Target, an FeS-binding protein from Bacteroidota (possibly one domain of it): MRQGFFKREPTNTAFVLLDTKKCEACWKCLDVCTNNVIGRINLPWHKHIRFVNGSSCIGCMKCVKICKTGAISKLSKE

Starting design, a 78-residue minibinder: SRRRRFIEMFLNAENEEELYRAYLMAIEVAKENAKTKEEAKEFLRRLFEANRDLIKELYDEEMLDGMIDSVAKKAAQQ

The predicted pose of the binder on its target:
């Protein structure tokens, strides 16, 4: 079965995990990420952030700290 | 036909921009085939029935329901 392009989107970097269902599209994490890791999906009926350049994530955790819903969280791989 | 064109665009969308173009086409198709929001929603659900299984593999239910509601709302406007 062909998987839709939304379902092919990355859900983590080496350091952080994304739960789009918790994202309220405030865009604050996009503003604080200086490594251009975070982009957005901004359709009229469907809005959340996405990882556009996950390999550039350095694990600074600014996005985790600013995200009040927990949509972005620390990846707990020990 | 325009409805066939819409279905092709919707099933073949590979990114946000292509999906947005399909959404705009869906509004036009719904306007041609329904006068109220509820009629437009029913029309769209019926239109998707022929490709139900593939559409469900490409898009999750919440995303699809949100799109149908948004298209139907826009189609019922002036």
């Amino acid at each position: 079965m062909r998987q839709g392009f939304f379902k092919r989107e990355p859900t983590n970097t080496a350091f952080v995990l994304l739960d789009t269902k918790k994202c309220e599209a405030c865009w604050k994490c996009l503003d604080v990420c200086t490594n251009n890791v975070i982009g957005r999906i901004n359709l009229p009926w469907h809005k959340h952030i996405r990882f556009v350049n996950g390999s550039s994530c350095i694990g600074c955790m600014k996005c985790v700290k600013i995200c009040k819903t927990g949509a972005i969280s620390k990846l707990s791989k020990e | 036909s325009r409805r066939r064109r819409f279905i092709e665009m919707f099933l073949n969308a590979e990114n946000e921009e292509e999906l947005y173009r399909a959404y705009l086409m869906a509004i036009e198709v719904a306007k041609e085939n329904a006068k109220t929001k509820e009629e437009a929603k029913e029309f769209l659900r019926r239109l998707f029935e022929a490709n139900r299984d593939l559409i469900k593999e490409l898009y999750d239910e919440e995303m699809l329901d949100g799109m149908i509601d948004s298209v139907a709302k826009k189609a019922a406007q002036q």

The site comprised two segments of the target. Met1 to Arg8 ran from a loop into a helix bearing Phe5 and Phe6, while Arg40 to His46 formed strands joined by a loop at Pro44 and Trp45. All structures and outcomes here were computed, and no affinity was measured. In each round, mutations were made in the binder and compared with the best design so far, called the reference.

Round 1 changed Glu16 to Asp in helix 2. The glutamate had rested against target Ile41 and Leu43 and hydrogen-bonded to the backbone of Asn42. With this mutation, the binder ended up with weaker predicted binding. Asp16 kept the hydrogen bond and Leu43 but lost Ile41, while binder Leu19 lost target Phe6 and binder Tyr20 lost Leu43. The shorter side chain probably could not hold the same bond without disturbing the surrounding packing.

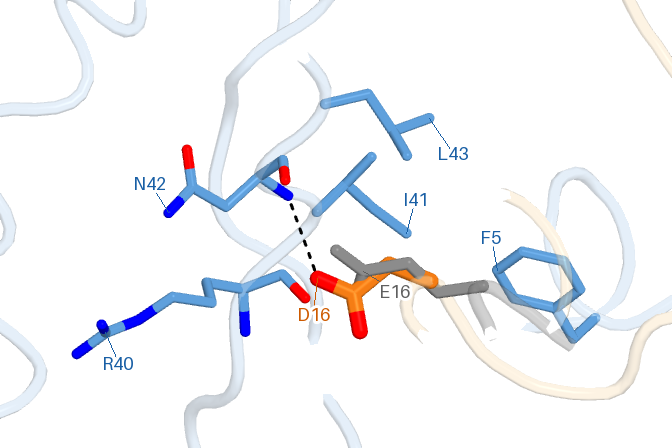
Glu16 to Asp beside target Ile41, Asn42 and Leu43, with the old side chain in gray, the new one in orange and target residues in blue. Each close-up shows one of several predicted models, with close polar atoms joined by dashes; the text counts only contacts that most of the models share.

Round 2 changed Tyr20 to Phe, also in helix 2, where the tyrosine lay against target Leu43 and Pro44. The mutation was predicted to be favorable for binding, and this variant became the reference. Phe20 kept the same partners. Removing the hydroxyl presumably suited this nonpolar patch while preserving the ring that covered it.

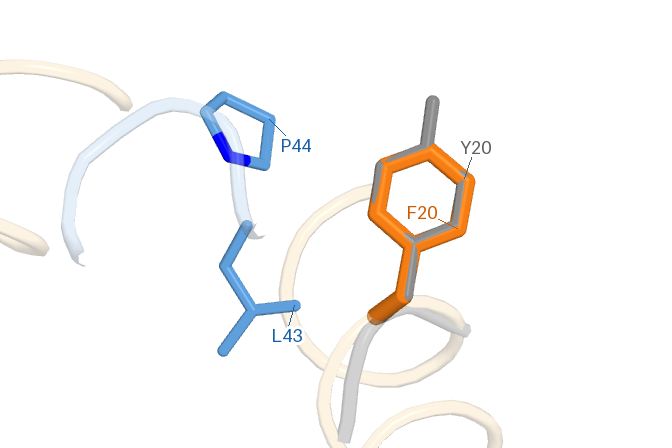
Tyr20 to Phe, with target Leu43 and Pro44.

Round 3 combined Tyr59 to Ile, in the loop between helices 3 and 4, with Glu62 to Ile in helix 4. Tyr59 had leaned on target Phe6, whereas Glu62 had no consistent partner. The variant was expected to bind much more weakly than the reference. It could not be placed reliably on the target. Loss of aromatic packing against Phe6 was a plausible cause, although the two mutations were not separated.

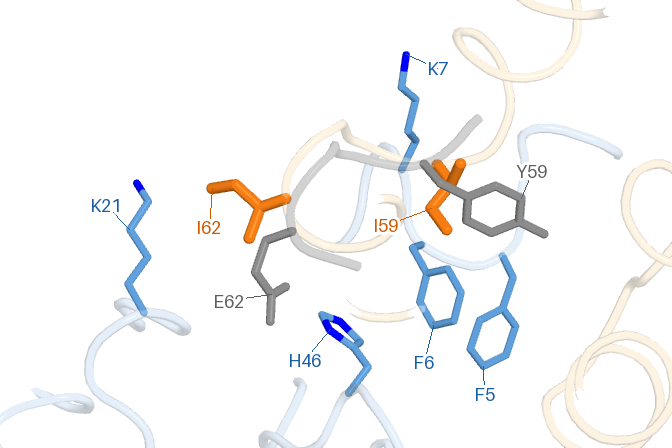
Tyr59 to Ile and Glu62 to Ile, with target Phe5, Phe6, Lys7, Lys21 and His46.

Round 4 paired Asn15 to Ser, in the loop before helix 2, with Phe20 to Met. Asn15 had grazed target Phe5, and Phe20 had covered Leu43 and Pro44. In predicted binding, this was a large regression from the reference. Both new residues kept the same partners, though binder Glu57 lost target Met1. The contacts explained little; flexible methionine may have fitted less snugly than a ring, or Ser15 may have altered the loop.

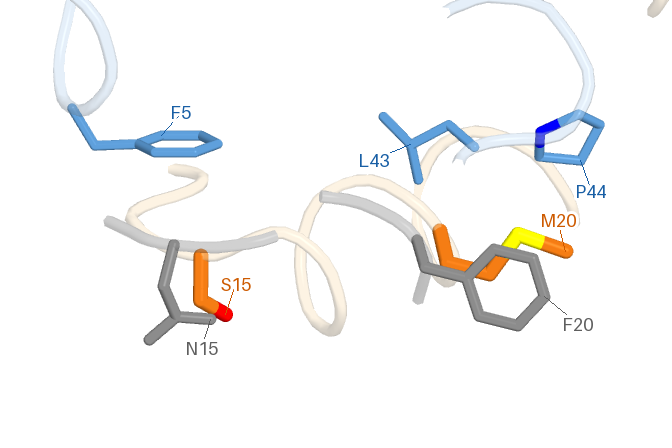
Phe20 to Met and Asn15 to Ser, with target Phe5, Leu43 and Pro44.

Round 5 introduced Lys56 to Asn in helix 3 and Glu62 to Asp. The backbone of Lys56 had hydrogen-bonded to target Lys7, while Glu62 had no lasting contact. The effect of the pair was to reduce predicted binding. Asn56 retained the backbone bond and Asp62 brushed target Lys21, but binder Asp60 lost its salt bridge to that lysine. This loss may have contributed, though it could not be assigned to either mutation.

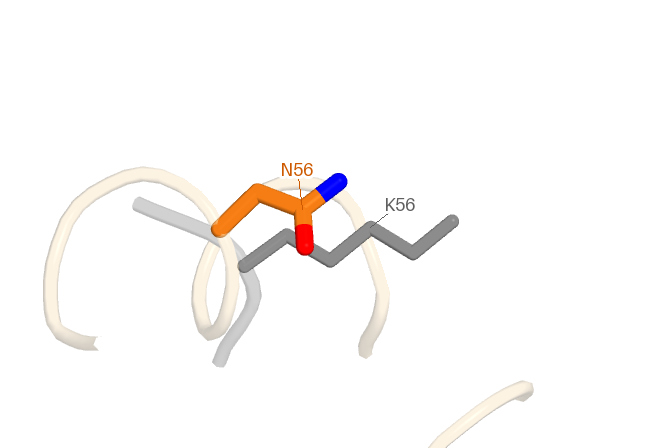
Close-up of Lys56 to Asn, with no target residue near enough to be drawn.

Round 6 changed Asp60 to Gly in the loop before helix 4 and Gly66 to Ile within that helix. Asp60 had formed the salt bridge with target Lys21, and Gly66 had lain at the edge of Trp45. The binder ended up with far weaker predicted binding. No dependable arrangement of the complex emerged. Glycine removed a charge and probably loosened the loop, while isoleucine may have crowded the tryptophan.

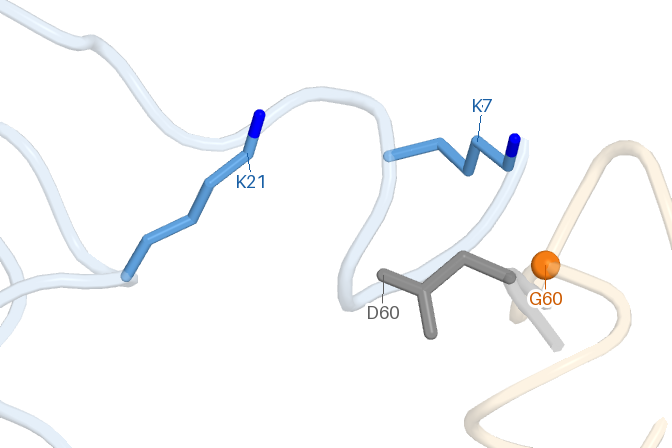
Asp60 to Gly, with target Lys7 and Lys21.

Round 7 changed Leu58 to Lys in helix 3, where the leucine sat against target Gly4. The mutation was computed to be strongly unfavorable for binding. The variant's position on the target was uncertain. Glycine leaves its backbone open to close nonpolar packing, and a positive charge was probably a poor replacement there, particularly near target Arg2.

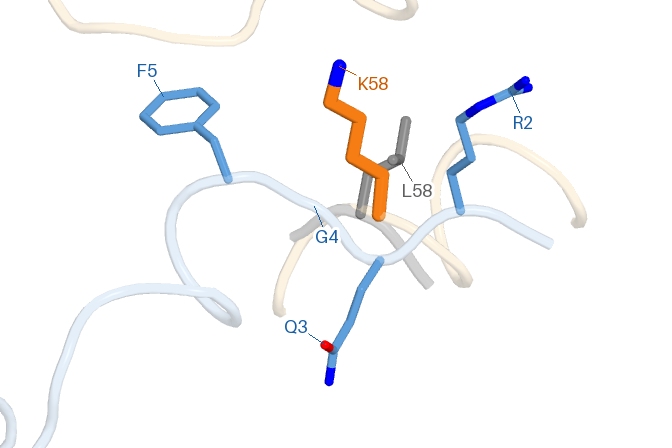
Leu58 to Lys, overlaid on the earlier design's pose, with target Arg2, Gln3, Gly4 and Phe5.

Round 8 combined Asn15 to Met with Met67 to Val in helix 4. Asn15 had only skimmed target Phe5, whereas Met67 had pressed against Trp45. Much weaker binding than the reference was expected of this variant. It had no well-defined binding mode. Valine is short and a poorer helix former, so it may have failed to reach the tryptophan, although Met15 could also have been responsible.

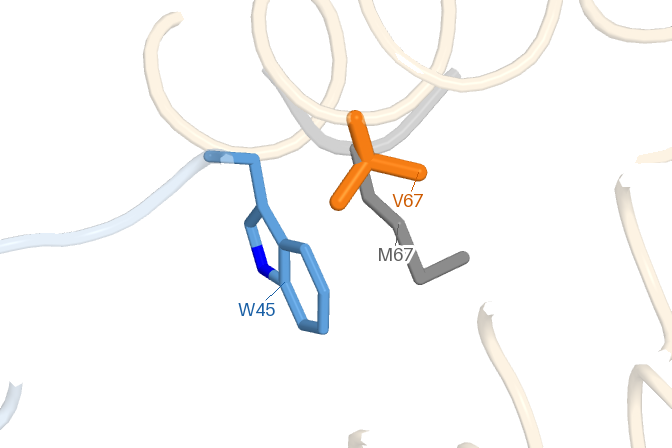
Met67 to Val, with target Trp45.

Round 9 joined Glu14 to Ala, in the loop after helix 1, with Glu16 to Asp. Glu14 had formed a salt bridge with target Arg8, and Glu16 had engaged Ile41, Asn42 and Leu43. The prediction was a large step back from the reference. The complex could not be modelled with confidence. Asp16 alone had carried a smaller penalty in the starting design, which suggested that removing the Glu14 charge added to the damage.

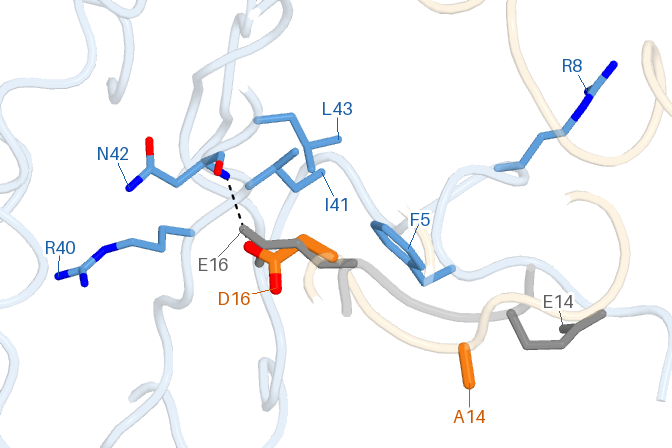
Glu16 to Asp and Glu14 to Ala, with target Arg8, Ile41, Asn42 and Leu43.

Round 10 changed Leu58 to Arg and Asp60 to Pro, replacing the partners of target Gly4 and Lys21, respectively. Together they sharply reduced predicted binding. Arg58 still lay against Gly4, and Pro60 met target Phe6, but the salt bridge was gone. As in round 7, a positive charge at position 58 may have suited this basic segment poorly, and proline may also have constrained the loop.

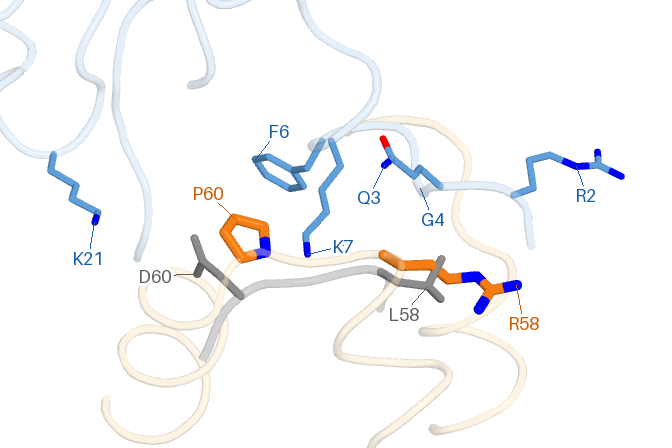
Leu58 to Arg and Asp60 to Pro, with target Arg2, Gly4, Phe6, Lys7 and Lys21.

Round 11 changed Ala13 to Gly in the loop after helix 1. The alanine had made only glancing contact with target Phe5. The binder ended up far worse in predicted binding. No trustworthy placement was obtained. So slight a contact hardly explained the loss; glycine may instead have loosened the loop that positioned binder Glu14 and helix 2.

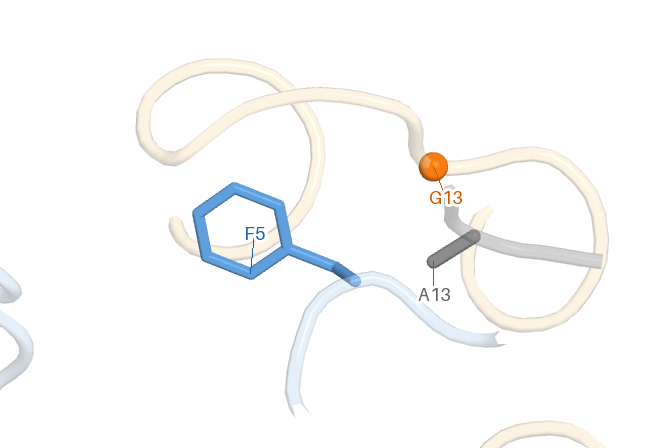
Ala13 to Gly, with target Phe5.

Round 12 combined Tyr59 to Trp with Asp60 to Ser. These neighbors had supplied packing against target Phe6 and the salt bridge to Lys21. The combination was predicted to be highly unfavorable for binding. The variant did not settle convincingly on the site. The larger ring may not have fitted, and serine lacked the charge of aspartate, so either could have been the cause.

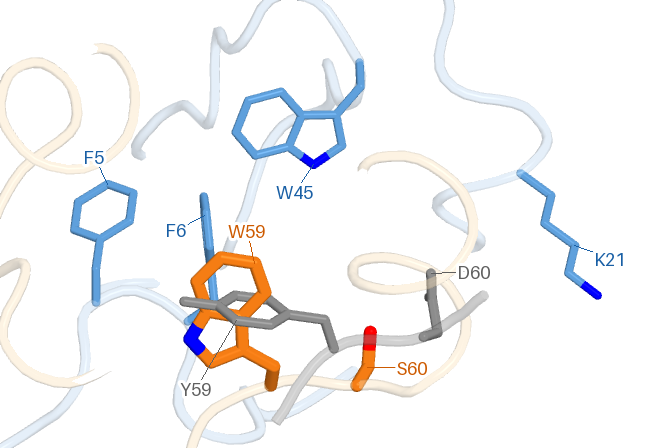
Tyr59 to Trp and Asp60 to Ser, with target Phe5, Phe6, Lys21 and Trp45.

Round 13 changed Phe20 to Gln, replacing the ring that lay over target Leu43 and Pro44. The variant was expected to show far weaker binding than the reference. Its location on the target was unresolved. A polar amide was probably a poor match for these nonpolar side chains, consistent with the preference for phenylalanine over tyrosine.

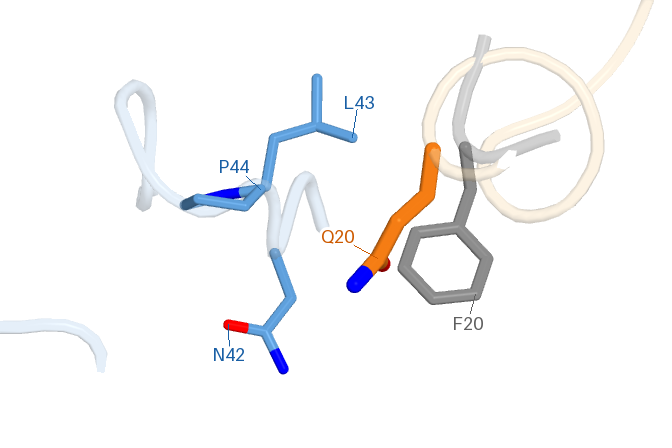
Phe20 to Gln, with target Asn42, Leu43 and Pro44.

Round 14 paired Glu16 to Leu with Lys56 to Gln. Glu16 had contacted target Ile41 and Leu43 and bonded to the Asn42 backbone, while the Lys56 backbone had bonded to Lys7. The computed result was a marked regression from the reference. Gln56 kept its bond, and Leu16 touched Phe5, Ile41 and Leu43 but could not bond to Asn42. Binder Leu19 lost target Phe6 and Leu43, and binder Phe20 also lost Leu43. With round 1, this suggested that both the length and the polar tip of glutamate helped seat helix 2, although Gln56 may have contributed.

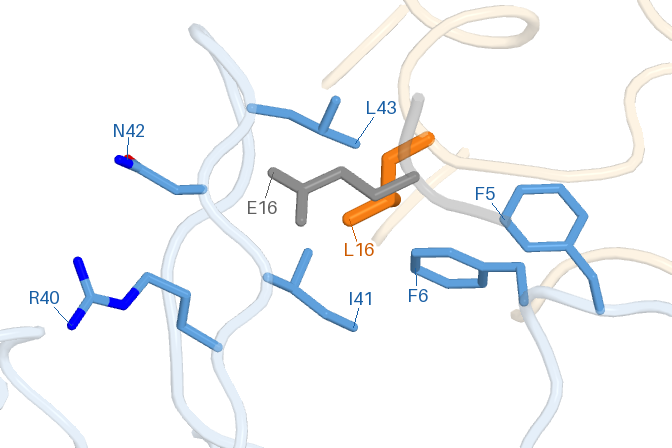
Glu16 to Leu, with target Phe5, Ile41, Asn42 and Leu43.

Round 15 introduced Leu54 to Val in helix 3 and Met63 to Ile in helix 4. Leu54 had brushed target Met1; Met63 had lain against Phe6, Trp45 and His46, with its backbone hydrogen-bonded to Trp45. The pair greatly improved predicted binding, and this variant became the reference. Val54 remained peripheral. Ile63 gave up packing with Trp45 but kept Phe6, His46 and the hydrogen bond, and binder Glu57 gained a bond between its backbone and that of target Gly4. A more compact, rigid residue at position 63 may have let the two proteins fit more closely.

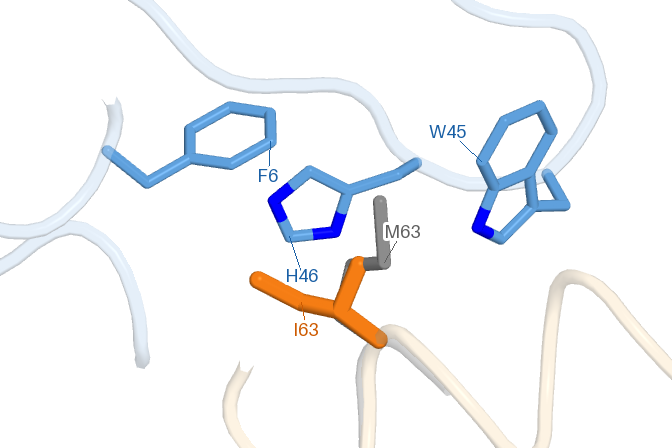
Met63 to Ile, with target Phe6, Trp45 and His46.

Round 16 changed Ile63 to Met while retaining Val54. The isoleucine had contacted target Phe6 and His46 and bonded through its backbone to Trp45. The binder ended up with much weaker predicted binding. Met63 recovered the packing with Trp45, but binder Tyr59 lost target Phe5. This reversal isolated position 63 and indicated that isoleucine was important to the preceding gain, probably through its shape; any benefit from Val54 remained unestablished.

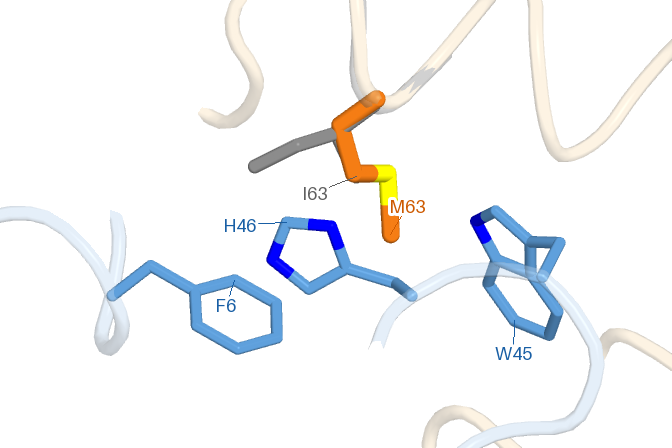
Ile63 to Met, with target Phe6, Trp45 and His46.

Round 17 combined Asn12 to Ile in helix 1 with Leu19 to Phe in helix 2. Asn12 had grazed target Arg2, whereas Leu19 had nestled among Phe5, Phe6, Leu43 and Trp45. The mutations were computed to be very unfavorable for binding. No reliable complex resulted. Phenylalanine was plausibly too large for this enclosed position, though a contribution from Ile12 could not be excluded.

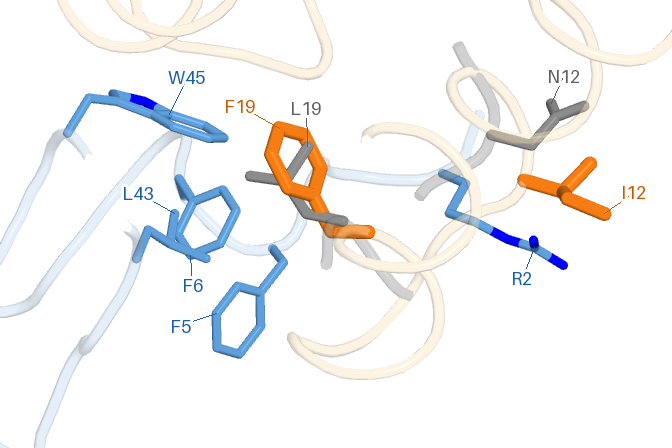
Leu19 to Phe and Asn12 to Ile, with target Arg2, Phe5, Phe6, Leu43 and Trp45.

Round 18 changed Gly66 to Tyr and Ser70 to Pro, both in helix 4. Gly66 had skirted target Trp45, and Ser70 had rested against it. The variant was expected to bind far more weakly than the reference. Its orientation on the target was undetermined. Tyrosine may have obstructed the tryptophan, and proline probably distorted the helix.

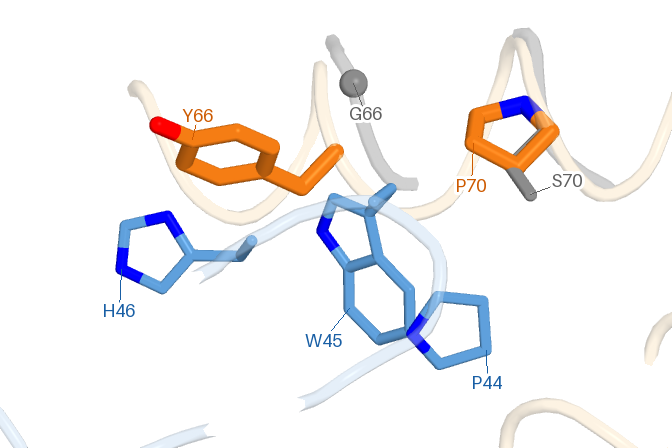
Gly66 to Tyr and Ser70 to Pro, overlaid on the earlier design's pose, with target Pro44, Trp45 and His46.

Round 19 paired Glu62 to Asp with Ile63 to Thr. Glu62 had lacked a regular partner, while Ile63 had engaged target Phe6, Trp45 and His46. Predicted binding fell far below that of the reference. The model gave no secure placement. Threonine is branched like isoleucine but smaller and polar, so it probably suited the aromatic surroundings poorly. Asp62, also present in the weaker variant of round 5, may have shared responsibility.

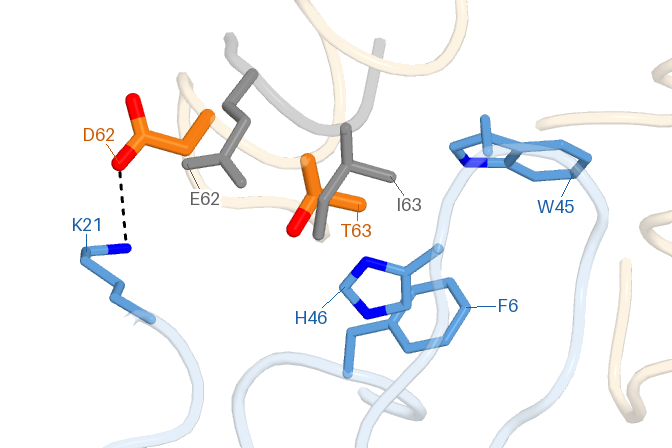
Ile63 to Thr and Glu62 to Asp, with target Phe6, Lys21, Trp45 and His46.

The best design overall was that of round 15, carrying Tyr20 to Phe, Leu54 to Val and Met63 to Ile. Its interface was modelled with confidence, and its predicted binding was far stronger than that of the starting design.

Final design: SRRRRFIEMFLNAENEEELFRAYLMAIEVAKENAKTKEEAKEFLRRLFEANRDVIKELYDEEILDGMIDSVAKKAAQQ

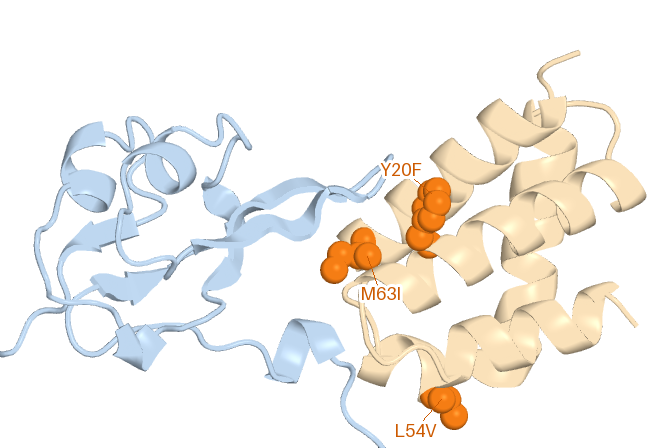
The whole final complex, with the target in pale blue, the binder in pale orange and side chains that differ from the start as orange spheres.

The predictions favored a closely fitted nonpolar surface over target Phe5, Phe6 and Leu43 to His46. Single mutations gave the clearest support for phenylalanine at binder position 20, over Leu43 and Pro44; isoleucine at 63, against Phe6 and His46; and leucine at 58, against Gly4. Binder Leu19, Tyr59 and Met67 completed this surface, though they were changed only in pairs, and Tyr23 covered target Pro44 and Trp45 without being tested.

Around this core, the predictions favored acidic binder residues: Glu16 reaching the target Asn42 backbone, Glu14 pairing with Arg2 and Arg8, and Asp60 pairing with a lysine (Lys21 earlier, Lys7 in the final model). The backbones of binder residues 11, 56, 57 and 63 supplied further hydrogen bonds. The predictions disfavored glutamine at 20, methionine at 63, positive charge at 58, shortening at 16 and glycine at 13. On the less certain evidence of paired mutations, they also argued against added bulk at 19 or 66, a polar residue at 63 and proline within helix 4.